# Shaping a minibinder against TonB

The target is the energy transducer TonB from Micrococcales: MVSGSDTGPAPAPRALEARLVPTLPPAARPAPSTGPGHTRPPTLEQRLLARRRATLAAERAARAAEPPRETAPMPDPTPVCCALALAATEALRGTRSVAQLARWVSPQVFEQLAARTALTVRVLGRTAATRRPEILRVRVCRLGEHIAEAAVVVDDGTRVRAIALRLEMWRGAWRAVAFEIG

The starting design is a minibinder of 94 residues: MEDLEDIYMDAAEELSEFLSSGDGDNPDVFREILERYVERLRGRAENKIAKNTLFVFFSVAMSNEEVKEVLLDVLEENSDAFGEHRRFFKRLFQ

A model of the two together, with the target as the first chain:
Amino acid sequence: MVSGSDTGPAPAPRALEARLVPTLPPAARPAPSTGPGHTRPPTLEQRLLARRRATLAAERAARAAEPPRETAPMPDPTPVCCALALAATEALRGTRSVAQLARWVSPQVFEQLAARTALTVRVLGRTAATRRPEILRVRVCRLGEHIAEAAVVVDDGTRVRAIALRLEMWRGAWRAVAFEIG
Amino acid sequence: MEDLEDIYMDAAEELSEFLSSGDGDNPDVFREILERYVERLRGRAENKIAKNTLFVFFSVAMSNEEVKEVLLDVLEENSDAFGEHRRFFKRLFQ
Repeated sequence: MVSGSDTGPAPAPRALEARLVPTLPPAARPAPSTGPGHTRPPTLEQRLLARRRATLAAERAARAAEPPRETAPMPDPTPVCCALALAATEALRGTRSVAQLARWVSPQVFEQLAARTALTVRVLGRTAATRRPEILRVRVCRLGEHIAEAAVVVDDGTRVRAIALRLEMWRGAWRAVAFEIG
Repeated sequence: MEDLEDIYMDAAEELSEFLSSGDGDNPDVFREILERYVERLRGRAENKIAKNTLFVFFSVAMSNEEVKEVLLDVLEENSDAFGEHRRFFKRLFQ
């Protein structure tokens, strides 16, 4: 049947993720507090929670009421390009799970990376990298408001690889819709 | 009808948050997420984007031993639509 990896690489150590992904949001959002919806008068704790919610709602409303900025800069795709290039290099060497790439790529690029990761591990075995990959060079060209192309040169610890990316903005964030590695 | 690329991106973002949370190996949280996406993909499980979406869940399960059985269990409970996917993933875990 169709596409899928015959073997998956062992996952990269989770502790390194926070250091390698500067564009990820900080720690997970706290669980939302629920206020009781009953007829009793609110306790002090409930009133404090309601005040916090009202403050957050007021901040959201104030941000929405700001006039649109005609000259607001578009988000810079460079951090995503660098993070994706490093993470993809680690995934292709078997030291990072491809699952960590999914949010930055289209489904088609994800399939491509997952298949190449499986083939690389099967043929070459897991690489015990002696050092982390490094970005040597990055060039980003905006082709439009929501489209960019990038070339990233990465030293993967054994050789220098060139990665070409096409990115599209999706729901306020850049994602790769084409990925080539030489 | 919901766009399959939107479902993929929602799953990818939610699984990224799962992996980065304090509950990144919690099987109950993983199950709750997976069950929602199984329902959103029902009826379209043979589409390539839907298969890629499930493969993101599989990739998480490959990196987290505690959630491997949850993936297989949920797909078995929904084997009318996802039995082929379960058999495929079970083979890959071996």

The site centers on a largely helical stretch of the target, where A99, A102, P107, F110 and A114 offer nonpolar surface beside the charged R103 and E111. The target's W170, R171 and R175 form a neighboring patch. The binder meets this site with its first and third helices.

All structures and binding effects here are computed predictions, not measurements. We compare each mutant with the reference, meaning the best design so far.

## The surface around the target's A102

Is M9R with A12K better, worse or the same as the starting design? Both positions lie in binder helix 1, where M9 rests against the target's R103, W170 and R175, and A12 against its A102 and R103. Far worse, the prediction says. The mutant finds no reliable placement on the target. Two long, positive side chains probably fit poorly beside the target's arginines, though we cannot separate their effects.

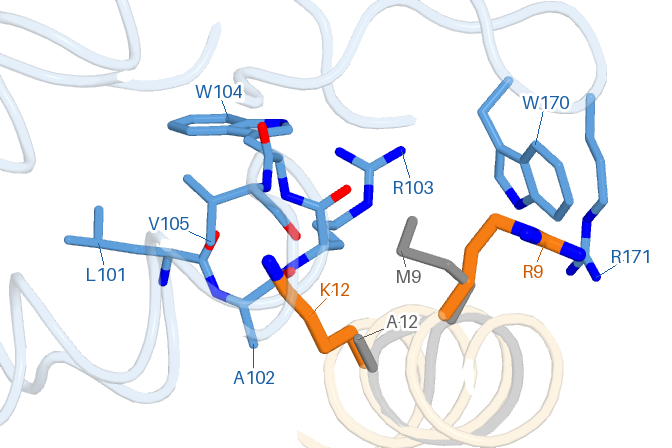
M9R and A12K are laid onto the earlier pose near the target's A102, R103 and W170, with old side chains gray, new ones orange and target residues blue. Each close-up shows one of several predicted models, with close polar atoms joined by dashes; the text counts only contacts that most of the models share.

Can we make V56Y without losing binding? In binder helix 3, V56 sits against the target's A102 and F110. No, predicted binding drops sharply. No dependable bound arrangement emerges, which suggests that a space suited to valine cannot hold a tyrosine ring.

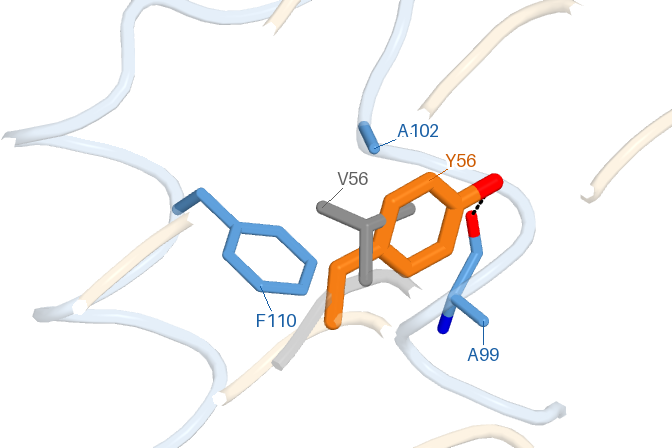
V56Y is shown with the target's A99, A102 and F110.

## Helix 3 and the loop beyond it

Should N64D raise affinity? The binder's N64 lies in a loop and has no lasting contact with the target. No, little change is expected, and the reference stays. Although the binder shifts, the aspartate also finds no steady partner, so its charge probably matters little here.

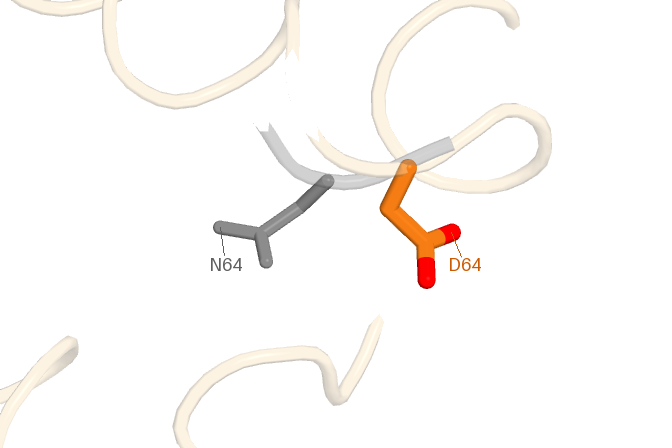
N64D is shown with the old binder laid onto the new pose and no target residue close enough to draw.

How does S63Y with F88Y compare with the reference? S63, at the end of binder helix 3, grazes the target's S97, while F88 in helix 4 makes no steady contact. Predicted binding is worse. Y63 lies against the target's S97 and R126, and Y88 stays unengaged. The binder shifts, gaining some helix 3 packing but losing, among other contacts, the salt bridge from its D10 to the target's R171. That trade may be unfavorable, but neither swap can be blamed alone.

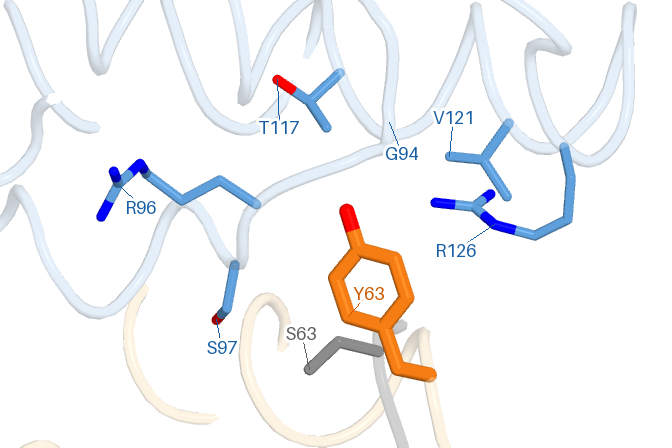
S63Y is shown near the target's S97, V121 and R126, with the old binder laid onto the new pose.

Is it safe to order N52S with S63D? In helix 3, N52 touches the target's P107 and E111 and hydrogen bonds to the backbone of that proline, while S63 only brushes the target's S97. Yes, binding is predicted to improve greatly, and this mutant becomes the reference.

S52 keeps the backbone bond and adds a hydrogen bond to the target's E111, while D63 forms a salt bridge with its R126. In the shifted pose, the binder's K51 also pairs with the target's E111, although the bridge to its R171 from D10 is lost. A closer fit and complementary charge may both help, but the swaps come together, so neither gets sole credit.

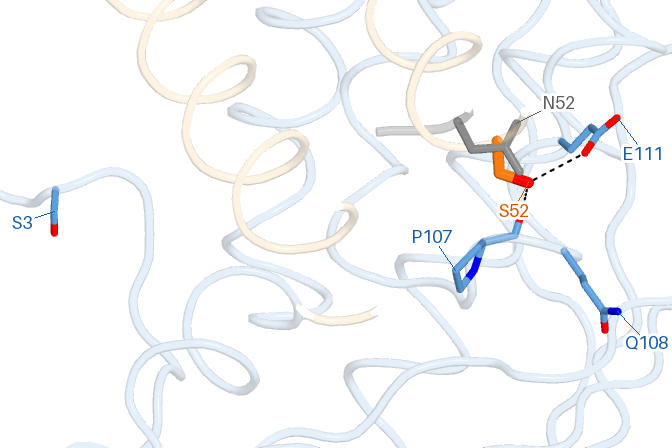
N52S is shown with the target's P107, Q108 and E111.

Would S52L increase affinity? It replaces the binder's serine that hydrogen bonds to the target's P107 and E111. No, a large decrease is expected. Leucine touches both residues but makes neither hydrogen bond, and the binder's K51 loses its salt bridge as the pose moves. Serine and asparagine both offer a polar group that leucine lacks, and that is probably what this spot needs.

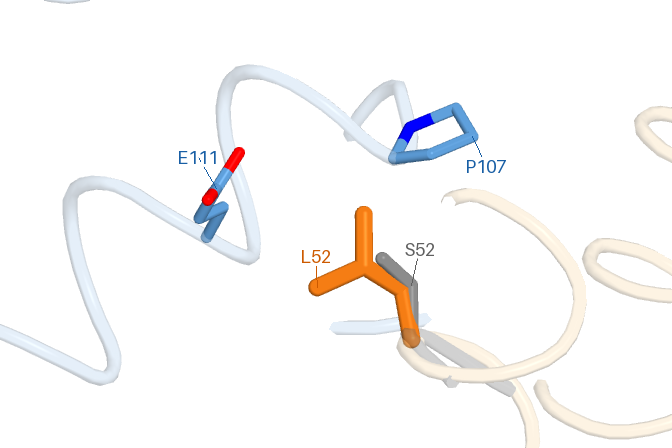
S52L is shown beside the target's P107 and E111, with the old binder laid onto the new pose.

Do F55M and V60M together help, hurt or change nothing? In helix 3, F55 lies across the target's F110, E111, A114 and A115, while V60 scarcely reaches its A99. They hurt predicted binding. Each methionine keeps its predecessor's neighbors, and the binder's L19 gains contact with the target's A99, so the contacts do not explain the loss. A flexible chain may replace a flat ring poorly, but this pair cannot establish that.

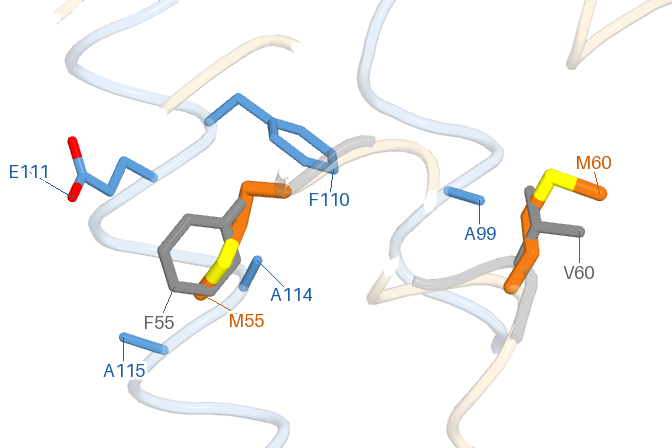
F55M and V60M are shown with the target's A99, F110, E111, A114 and A115.

## Along helices 1 and 3

Can we introduce E13I without a cost in binding? E13, in binder helix 1, leans on the target's R103. Yes, predicted binding holds about steady, though the swap is not carried forward. Isoleucine leans on the same arginine. As the pose shifts, the binder's D3 gains a salt bridge with the target's R171, while its R91 loses a backbone hydrogen bond with the target's R122. Such gains and losses may cancel.

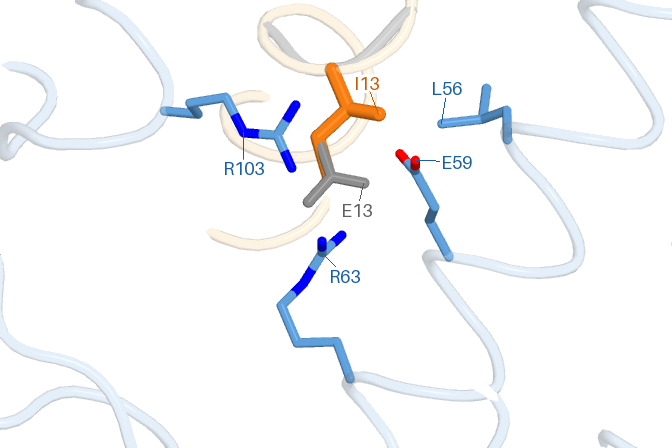
E13I is shown near the target's L56, E59, R63 and R103, with the old binder laid onto the new pose.

Is M62L likely to strengthen binding? Near the end of helix 3, M62 reaches the target's T117, A118 and V121. No, weaker binding is expected. The binder shifts, and leucine retains only the contact with A118. Although similarly nonpolar, its branched side chain seems to lack methionine's reach.

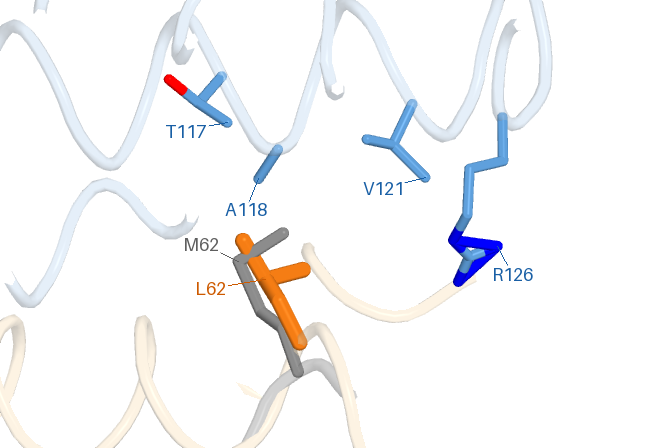
M62L is shown with the target's T117, A118, V121 and R126.

Where does E5R with K51M stand against the reference? E5 in helix 1 touches the target's P107 and forms a salt bridge with its R175, while K51 in helix 3 forms one with its E111. The prediction is worse. Both bridges disappear: R5 settles against the target's W170, and M51 hardly meets its E111. Losing these charge pairs is a plausible cause, even though the binder's D10 regains its bridge, but each swap's share is unknown.

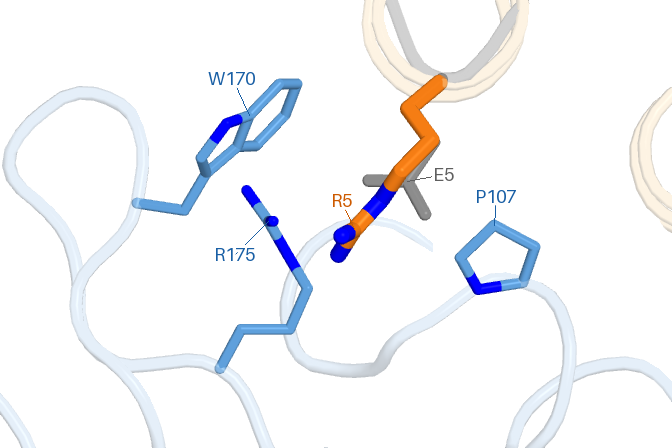
E5R is shown near the target's P107, W170 and R175, with the old binder laid onto the new pose.

Can we afford S59G? This helix 3 serine sits against the target's A99 and F110. Yes, binding is predicted to improve, and S59G joins the reference. Glycine only skims the target's S97, V98 and A99, and the pose shifts. Glycine usually costs a helix some stability, but removing the side chain here may let the two surfaces settle together more comfortably.

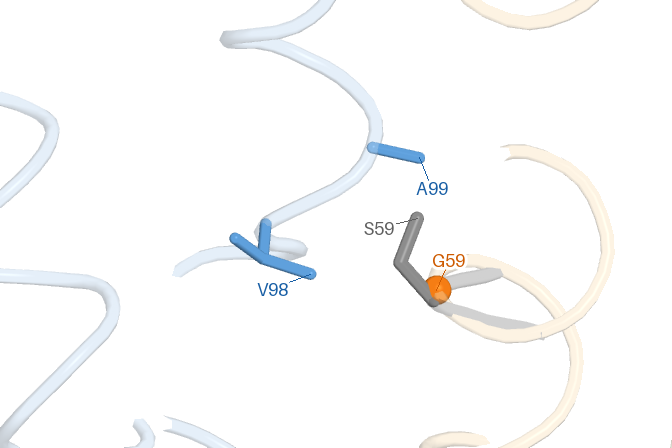
S59G is shown beside the target's V98 and A99, with the old binder laid onto the new pose.

Do we expect higher affinity from Y8H? Y8 in helix 1 hydrogen bonds to the target's backbone at A102 and V105, and nestles among its A102, S106, P107 and F110. No, we expect a steep fall. Histidine keeps only the contact with P107. Its smaller ring probably cannot both fill the space and reach the backbone as tyrosine does.

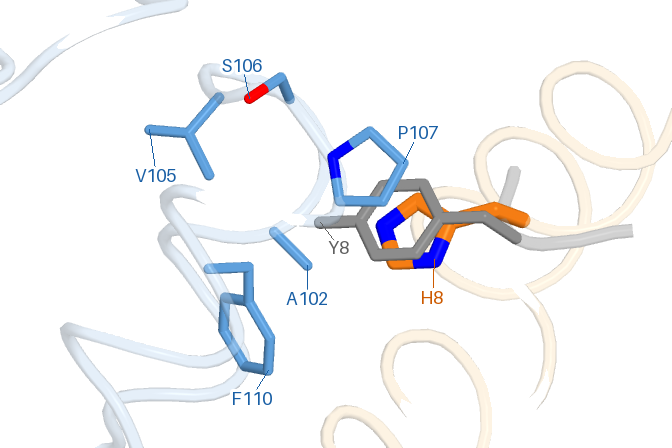
Y8H is shown with the target's A102, V105, S106, P107 and F110.

Is M62V better, worse or no different? In the current reference, the binder's M62 rests on the target's T117 and A118. It is predicted to be far worse. Valine makes only glancing contact with the target's A118 and R126 in a shifted pose. Together with the leucine mutant, this suggests that length matters at this position.

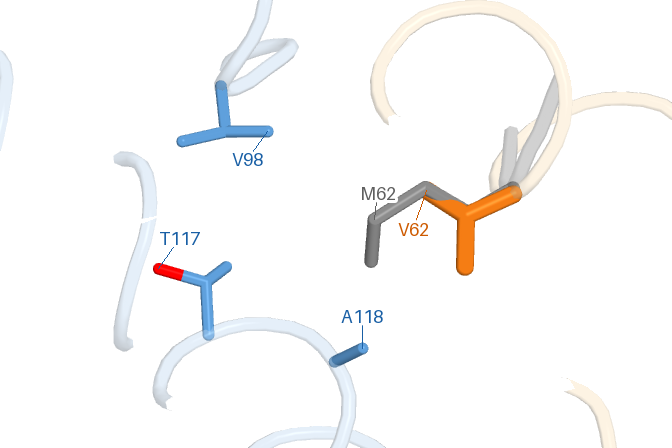
M62V is shown with the target's V98, T117 and A118.

## The edges of the interface

Could we order F88E without sacrificing binding? F88, in binder helix 4, has no persistent partner on the target. Yes, predicted binding improves, and the swap enters the reference. E88 lies near the target's E111, a pairing of like charges that does not explain the gain. The pose shifts, bringing the binder's V56 onto the target's A99 and taking its Y8 off the target's S106, so the benefit may be indirect.

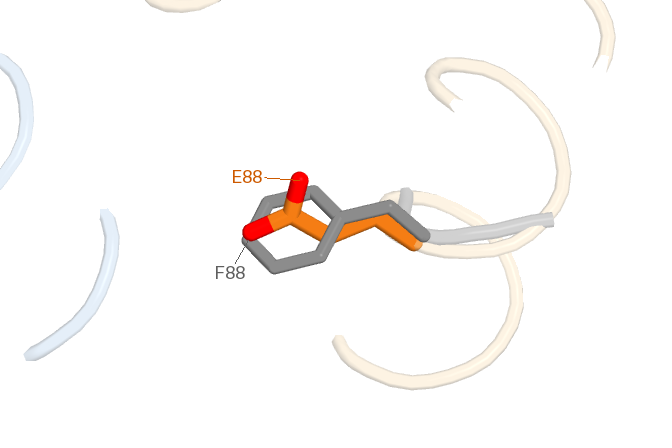
F88E is shown with the old binder laid onto the new pose and no target residue near enough to draw.

Should E17I increase affinity? In this reference, E17 of binder helix 1 has no steady contact with the target. No, essentially no change is expected, and the reference stays. The pose moves, but isoleucine is equally unengaged, which probably explains why such different side chains fare alike.

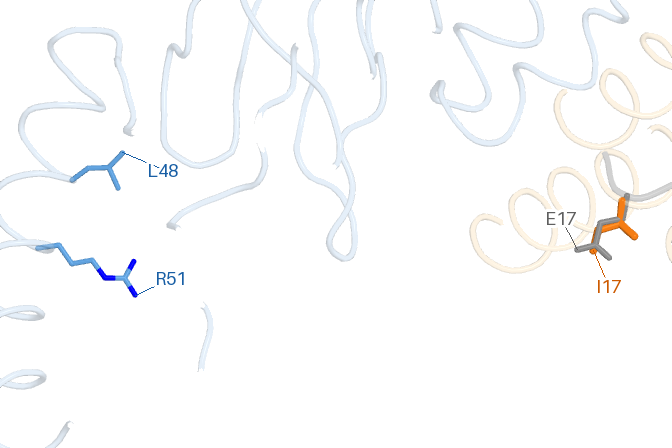
E17I is shown with the target's L48 and R51.

## The whole interface

The best design carries N52S, S59G, S63D and F88E, and is predicted to bind far better than the start. Its sequence is: MEDLEDIYMDAAEELSEFLSSGDGDNPDVFREILERYVERLRGRAENKIAKSTLFVFFGVAMDNEEVKEVLLDVLEENSDAFGEHRREFKRLFQ

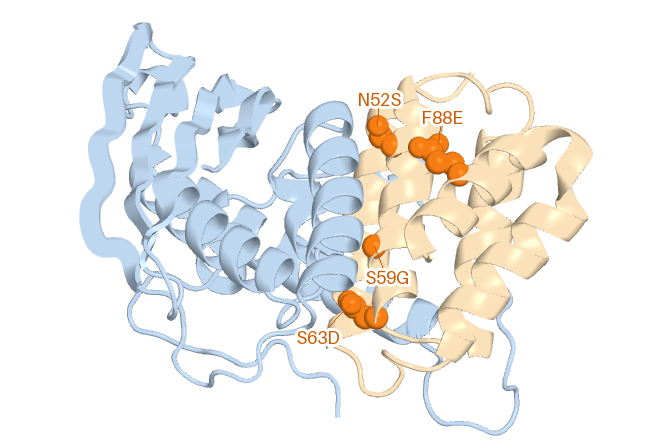
The final complex shows the target in pale blue and the binder in pale orange, with side chains that differ from the start as orange spheres.

What, then, does this target want? On binder helix 1, the predictions favor tyrosine at position 8, combining ring packing with a hydrogen bond to the target's backbone. Paired swaps also support keeping the binder's M9 and A12 nonpolar, and its E5 acidic opposite the target's R175.

On helix 3, they favor a small hydrogen-bonding residue at 52, compact valine at 56, glycine at 59 and long, nonpolar methionine at 62. With less certainty, because the evidence comes from pairs, they favor an aromatic ring at 55, lysine at 51 facing the target's E111, and aspartate at 63 facing its R126. Glutamate at binder position 88 is favored for reasons the contacts leave open.

The predictions argue against positive charges beside the target's arginines, extra bulk at binder position 56, a nonpolar side chain at 52, and shorter side chains at 8 or 62.